How does a small helical protein hold on to a surface that mixes positive charge with exposed grease? Arginines and lysines are well hydrated and costly to bury, yet here they sit among leucines and aromatic rings that a partner could cover. That is the problem posed by our target, a P22 tail accessory factor family protein from Lysobacter.

The target sequence: MTKVADIVKSALQELTVIDEQETPSAEAMRSGIDWLNRMMRRWEANLLALGWSTVAGPDDDLPAPEEAEEAIVLNLALKLRRSYGVPLGDVPDLPKDARDAYALLLRDQEVATPIQPILDAPEPDYYGADRFRSSAWDY

The starting binder, an 86-residue, four-helix minibinder: SFRAFIVLYIIDILKDELEGENSKIFSKFYDAVQEIIEENKNDEGAMRELLSDVSAEIVGLIRKVIKDKPEDEKDFYEFLIKELSQ

The predicted pose of the binder on its target:
């Protein structure tokens, strides 16, 4: 069973923040777990239903299926990159690899259970578009 | 739809990569795309059109931001433009 520590360690290795023989510091582990929970809660909010439950420590089992692990590691690395001062030029393949892994995960999970039809009519479908187009999206 | 989730994913990346006012603007785009998904879940044509409009607005902002980025970061932003233009 993959541990939370394995994921955080792998993400830091992708950034070359630690080598294969290093153990993350307590601070690096705490920060990595915090970002991991934030990222995974965001994915759940986007209807990528992996069954995430907030993890508390490095010895917790990763509450995600094995096929999600690559997407989790690469995207966590992308989230952590800036806090470790790693320039995008030092990891030129990371954005594409993270996106590819995320896209494969979406296809493997058969992207979100279809929303069941509601017997009563929902609000008009275009109402949100009107608010979007009339909002202050100025730069 | 698959496209909607990729757009949300890209907006979330931009929100984390950018700071200050630009990060706030992408938070608004994130909320707007979620509303598009919720309010057009049964009309894929309308959803596709609205997502295309939002993606075009996001591409416009990225093109402004990329001008101030180091040369070694420009490939990253061009990659995002390419993804949003599909």

All the structures are computed models, so every effect on binding is a prediction, not a measurement. Each mutant is made from the running best and compared with it, beginning with the starting binder.

## Positions 9 and 75

What is the predicted effect of Tyr9→Gln with Asp75→Gly on binding? Negative, and strongly so. Binder Tyr9, on helix 1, hydrogen-bonds to the target's Asn75 and Arg99 backbone while resting against Tyr102. Binder Asp75 has no lasting contact. The mutant cannot be placed reliably on the target. Losing the ring is the likelier cause, though glycine may also loosen helix 4.

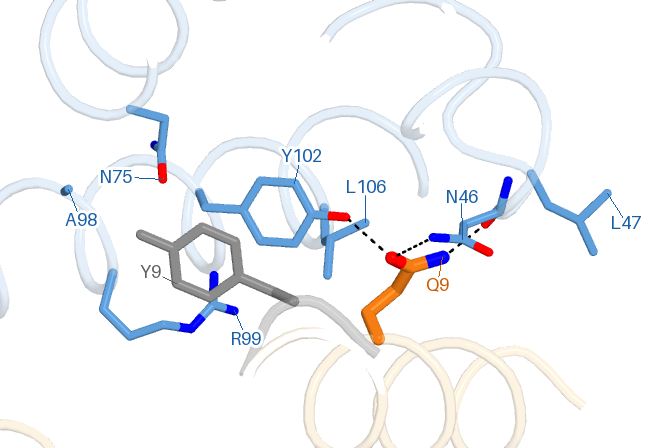
Tyr9→Gln near Asn75, Arg99 and Tyr102, with the old side chain gray, the new one orange and target residues blue. The close-ups each come from a single predicted structure, whose polar contacts are dashed; only those that persist from model to model count as bonds in the text.

## Positions 39, 50 and 83

Do Glu39→Tyr, Leu50→Phe and Glu83→Pro raise predicted binding? They don't; they lower it. Position 39 stays out of contact, and Phe50 finds the target's Tyr126 and Phe132. But Pro83 gives up a salt bridge to target Arg99, and as the binder shifts, its Tyr9 loses the bond to that arginine's backbone. Those losses plausibly outweigh the new packing.

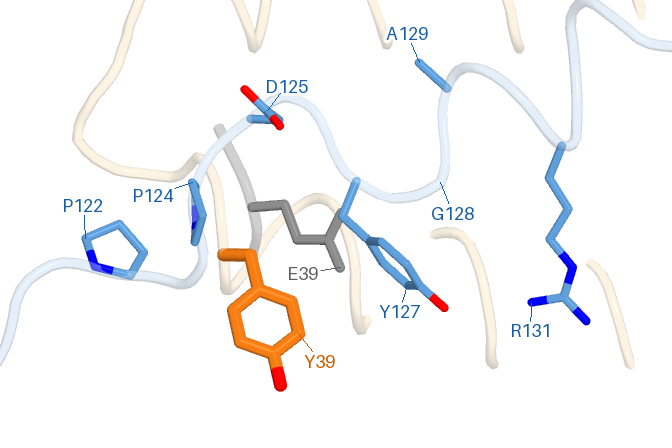
Glu39→Tyr, with target Pro124, Asp125, Tyr127 and Arg131.

## Positions 34 and 76

Should a mutant with Gln34→Arg and Phe76→Leu bind better or worse than the running best? Better; predicted binding improves. Gln34 only grazes the target, whereas Arg34 reaches the backbone of its Ala45 with a hydrogen bond. On helix 4, Leu76 lets go of target Leu88 but keeps Pro95, and the binder resettles. Either mutation could be responsible, and both carry forward.

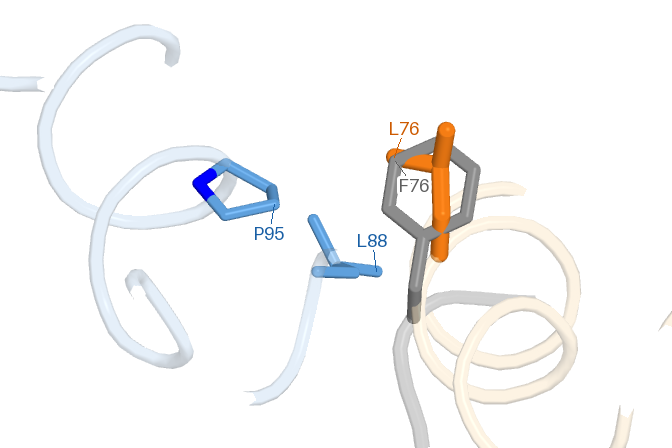
Phe76→Leu beside target Leu88 and Pro95.

## Positions 6, 19 and 39

Are Ile6→Met, Glu19→Lys and Glu39→Lys together expected to enhance or reduce affinity? To enhance it. Ile6 touches the target's Ala103 and Leu106; the longer, flexible Met6 adds Arg99 and Tyr102 in a shifted pose. Lys19, in a loop, forfeits a salt bridge to target Arg82, and position 39 still has no partner. Methionine's reach is the most visible explanation, though it is not tested alone. All three join the running best.

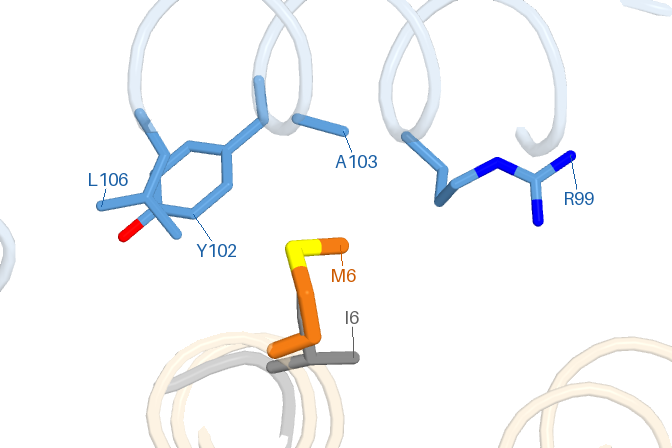
Ile6→Met among target Arg99, Tyr102, Ala103 and Leu106.

## Positions 13 and 46

True or false: Ile13→Asn with Ala46→Arg makes a weaker binder? True, it is predicted to be much weaker. Ile13 lies against the target's Leu78, which polar Asn13 hardly reaches, and binder position 46 engages nothing before or after. The binder moves, breaking the salt bridge from its Asp12 to target Lys79. We can infer that Leu78 prefers a nonpolar neighbor.

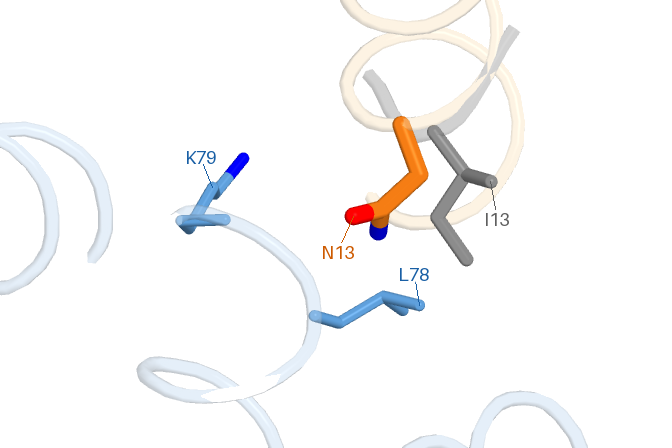
Ile13→Asn near target Leu78 and Lys79, with the old binder laid onto the new pose.

## Positions 6 and 12

Would Met6→Leu with Asp12→Glu be a step backward? Yes, predicted binding worsens. Both look conservative, but Leu6 covers only the target's Ala103 and Leu106, giving up Arg99 and Tyr102. Asp12 pairs with both Arg42 and Lys79 of the target, while the longer Glu12 keeps only Arg42. Side-chain length may matter at either position.

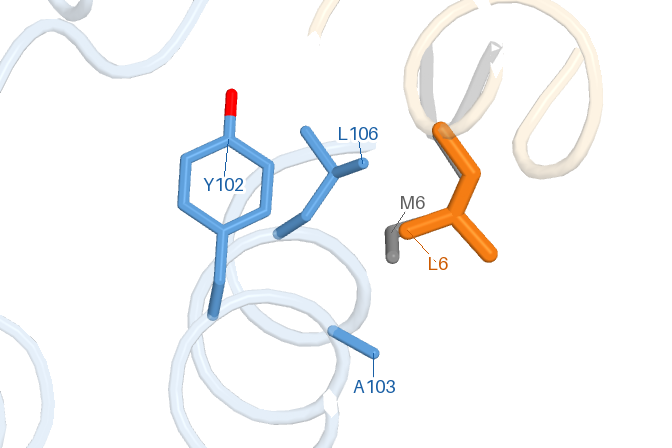
Met6→Leu near target Tyr102, Ala103 and Leu106, with the old binder superimposed on the new pose.

## Positions 3, 73 and 83

What do Arg3→Tyr, Glu73→Ala and Glu83→Thr do to predicted binding? The effect is negative. Position 3 remains clear of the target. Ala73 drops a salt bridge to target Arg81, and Thr83 trades its salt bridge to target Arg99 for a hydrogen bond. In the shifted pose, binder Tyr30 also leaves target Asn46. Stripping acids from helix 4 probably suits this basic surface poorly.

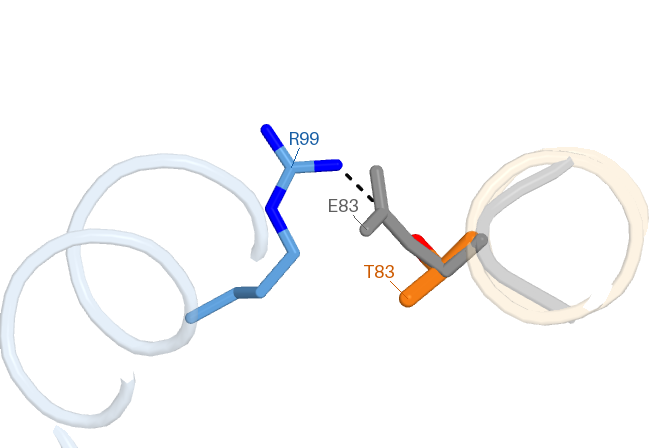
Glu83→Thr at target Arg99, with the old binder laid onto the new pose.

## Positions 76, 79 and 83

Can Leu76→Ala, Phe79→Trp and Glu83→Ser raise binding? Not in the prediction; they lower it sharply. Binder Leu76 and Phe79 both cover the target's Pro95. Ala76 moves to target Leu88, Trp79 keeps Lys96 and Arg99 but leaves the proline, and Ser83 merely brushes Arg99. Helix 1 loses contacts too, so reshaping helix 4 seems to unsettle the wider interface.

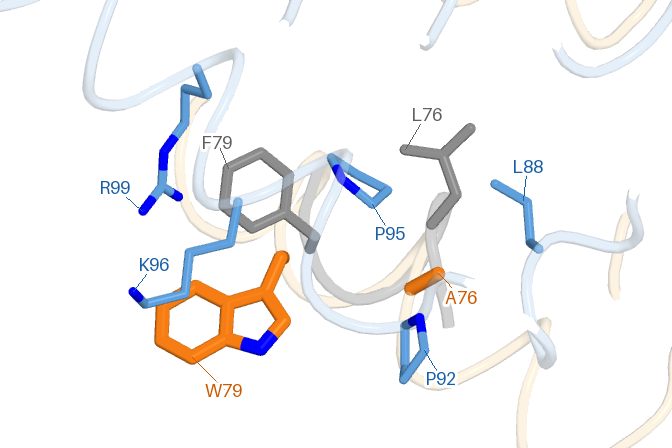
Phe79→Trp and Leu76→Ala near target Leu88, Pro95, Lys96 and Arg99, with the old binder overlaid on the new pose.

## Positions 2 and 8

Would Phe2→Ala with Leu8→Ser bind better or worse than the running best? Neither; the prediction is about the same. Phe2 rests on the target's Ala103, Leu106 and Arg107, where Ala2 makes only glancing contact. Ser8 still meets target Asn46. Even with some polar contacts lost as the binder shifts, these two large side chains appear dispensable. The running best stands.

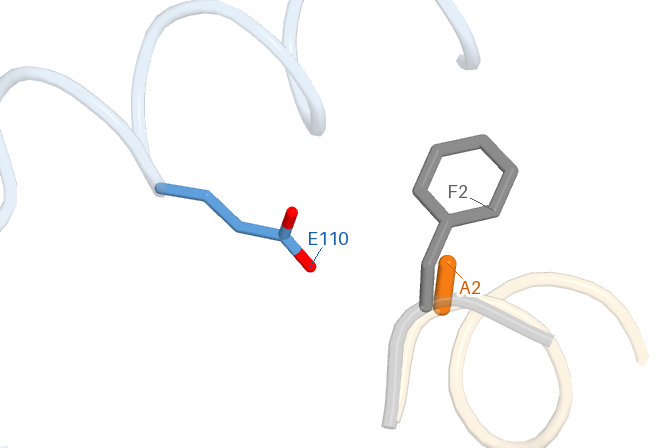
Phe2→Ala near target Glu110, with the old binder laid onto the new pose.

## Positions 9 and 16

Is Tyr9→Arg with Asp16→Trp expected to enhance or reduce affinity? To reduce it greatly, and no reliable bound arrangement emerges. Arginine replaces the Tyr9 ring with a positive charge on an already basic surface. Tryptophan removes the acid that pairs with target Lys79 and lies against target Trp35. Either could do the damage.

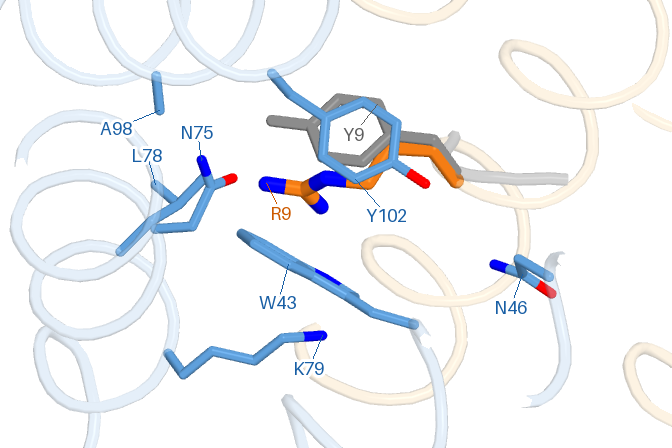
Tyr9→Arg near target Asn75, Leu78, Lys79 and Tyr102, with the mutant laid onto the earlier design's pose.

## Positions 38 and 58

True or false: Glu38→Ala with Ile58→Met weakens binding? False, the binder is predicted to become stronger. Neither position, on helices 2 and 3, holds a steady contact before or after, so the contacts do not explain the gain. An effect on the binder's own fold is only a guess. Both mutations enter the running best.

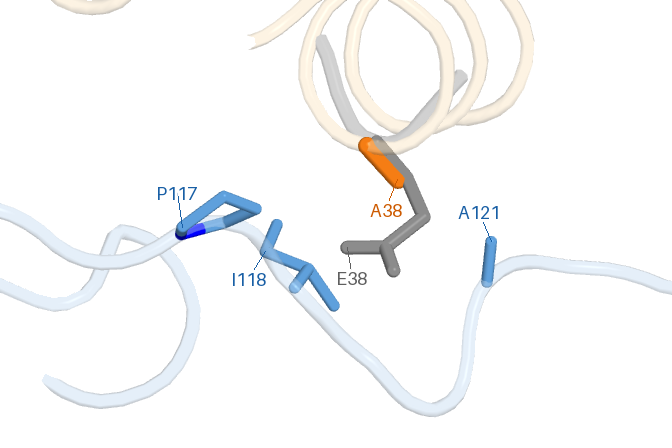
Glu38→Ala with target Pro117, Ile118 and Ala121, the old binder overlaid on the new pose.

## Positions 5, 9 and 13

Would Phe5→Leu, Tyr9→Gln and Ile13→His set the binder back? Yes, predicted binding falls a long way. Leu5 keeps the target's Leu47 and Leu106 but loses Asn46. Gln9 retains Asn75 and Tyr102 but loses Arg99, while His13 stays on Leu78 and adds a bond to Asn75. That extra hydrogen bond apparently cannot make up for a less hydrophobic face on helix 1.

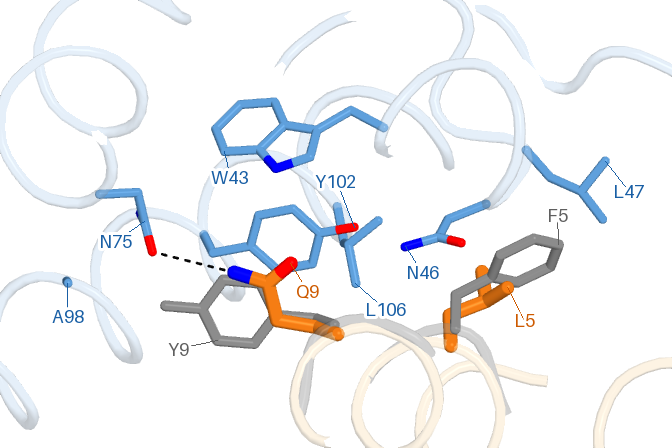
Phe5→Leu and Tyr9→Gln among target Asn46, Leu47, Asn75, Tyr102 and Leu106.

## Positions 6 and 40

What is the predicted effect of Met6→Ser with Asn40→Val? Strongly negative. Ser6 hydrogen-bonds to the target's Arg99 but abandons methionine's packing across Tyr102, Ala103 and Leu106, and binder Tyr9 loses its bond to the Arg99 backbone. Loop position 40 has no partner either way. As with leucine, a shorter side chain at position 6 accompanies a loss, which suggests that coverage matters.

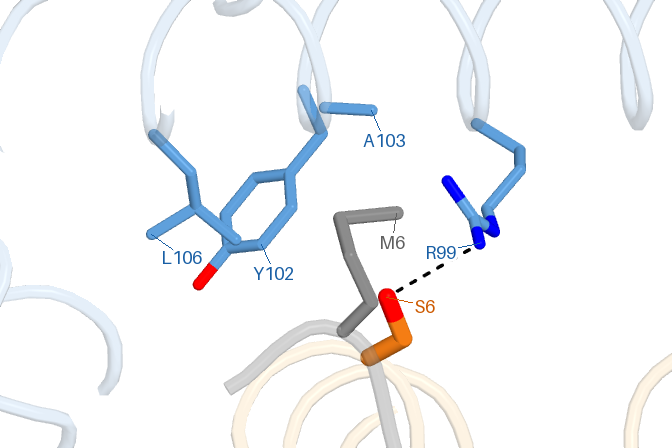
Met6→Ser with target Arg99, Tyr102, Ala103 and Leu106.

## Positions 9 and 79

Does Tyr9→Gln with Phe79→Leu raise predicted binding? It doesn't; it lowers it severely. In the running best, both rings lie against the target's Arg99, and Phe79 also covers Pro95 and Lys96. The mutant has no trustworthy placement, so we cannot read its contacts or divide the blame.

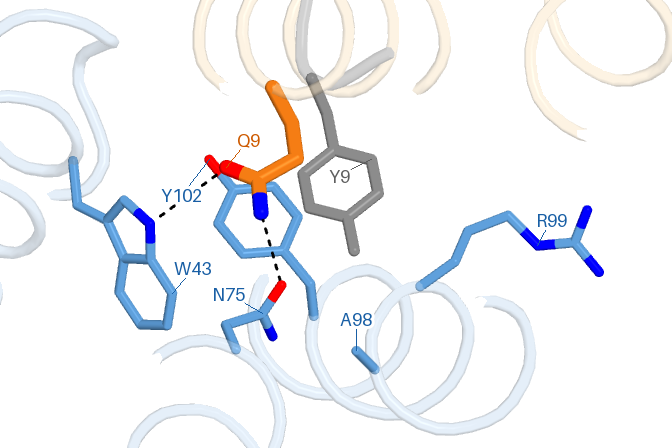
Tyr9→Gln near target Asn75, Arg99 and Tyr102.

## Positions 2 and 29

Is a mutant carrying Phe2→Ile and Phe29→Met better or worse than the running best? Much worse, by prediction. Ile2 keeps the target's Leu106 and Arg107 but loses Ala103. Met29, on helix 2, still touches target Trp137, though without a ring. Since alanine is tolerated at position 2, suspicion falls on position 29, but these small contact changes hardly explain so large a drop.

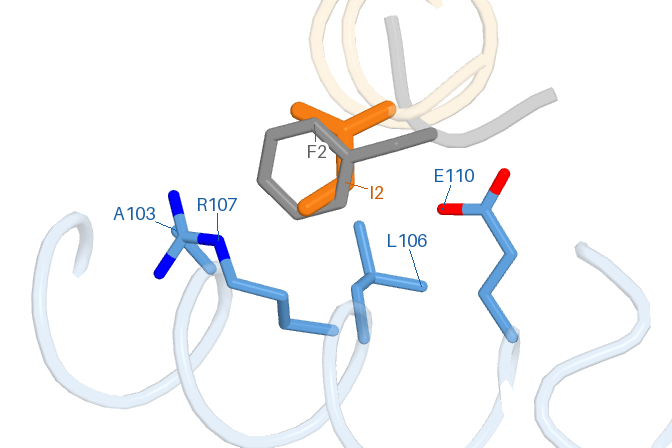
Phe2→Ile near target Ala103, Leu106 and Arg107.

## Positions 29, 73 and 83

Should Phe29→Met, Glu73→Asp and Glu83→Asp enhance or reduce affinity? They are expected to reduce it greatly. The shorter acids keep their salt bridges to the target's Arg81 and Arg99, but Met29 now loses Trp137 altogether. With Phe29→Met in both this mutant and the previous one, the ring looks important, whether for binding or for the fold.

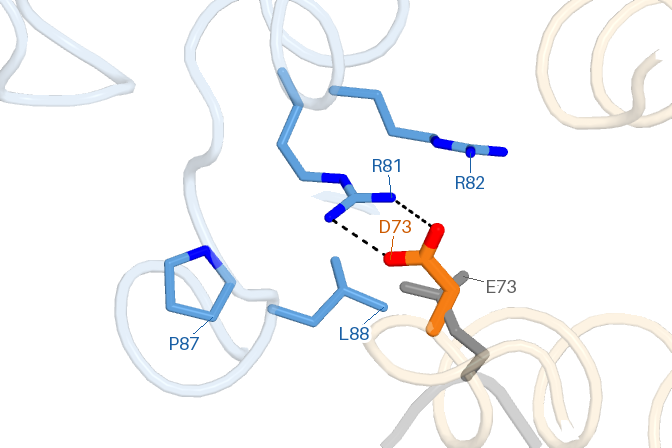
Glu73→Asp near target Arg81, Arg82 and Leu88.

## Positions 9 and 35

True or false: Tyr9→Gln with Glu35→Ala weakens the binder? True, predicted binding is far weaker. Binder Glu35 only skims the target's Ala121, and Ala35 picks up Pro124. Gln9 keeps Asn75 and Tyr102 but again loses both the packing and the backbone bond at target Arg99. With so peripheral a companion mutation, this is our clearest hint that glutamine cannot replace tyrosine.

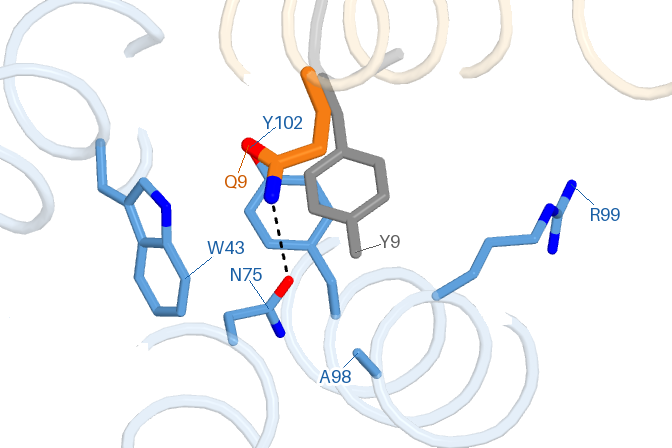
Tyr9→Gln with target Asn75, Arg99 and Tyr102.

## The overall best

Where does that leave us? The best design carries Ile6→Met, Glu19→Lys, Gln34→Arg, Glu38→Ala, Glu39→Lys, Ile58→Met and Phe76→Leu. It is predicted to bind far better than the starting binder, with a confidently modeled interface, although the hydrogen bond from its Arg34 is no longer among the steady contacts.

Its sequence: SFRAFMVLYIIDILKDELKGENSKIFSKFYDAVREIIAKNKNDEGAMRELLSDVSAEMVGLIRKVIKDKPEDEKDLYEFLIKELSQ

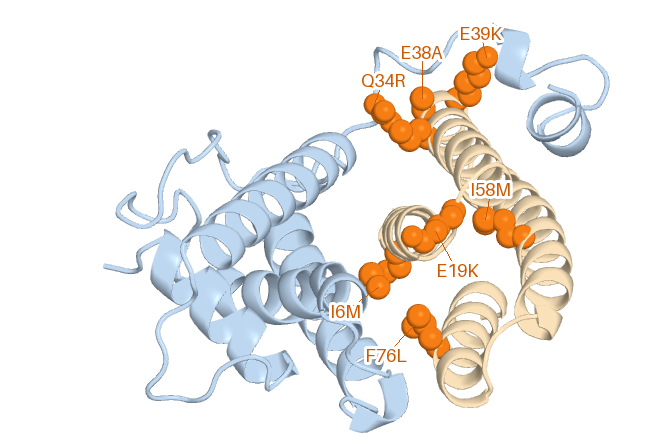
The final complex, with the target pale blue, the binder pale orange and side chains that differ from the start as orange spheres.

## What the target wants

Because the mutations come in groups, preferences at single positions are inferences. The predictions favor a well-packed helix 1: tyrosine at position 9, spanning the target's Asn75, Arg99 and Tyr102; a long, nonpolar methionine at 6, reaching from Arg99 to Leu106; and isoleucine at 13 against Leu78. Binder positions 2 and 8 appear more forgiving. Elsewhere they favor Phe29 against target Trp137, and Leu76 with Phe79 over target Pro95.

Around that packing, they favor acids facing the target's bases: Asp12 for Arg42 and Lys79, Asp16 for Lys79, Glu73 for Arg81 and Glu83 for Arg99. Not every salt bridge seems necessary, since the binder gives up Glu19 in a mutant that improves.

And what do the predictions disfavor? Replacing Tyr9 or Phe29, shortening position 6, making position 13 polar, uncovering target Pro95, and exchanging broad nonpolar contact for a lone hydrogen bond.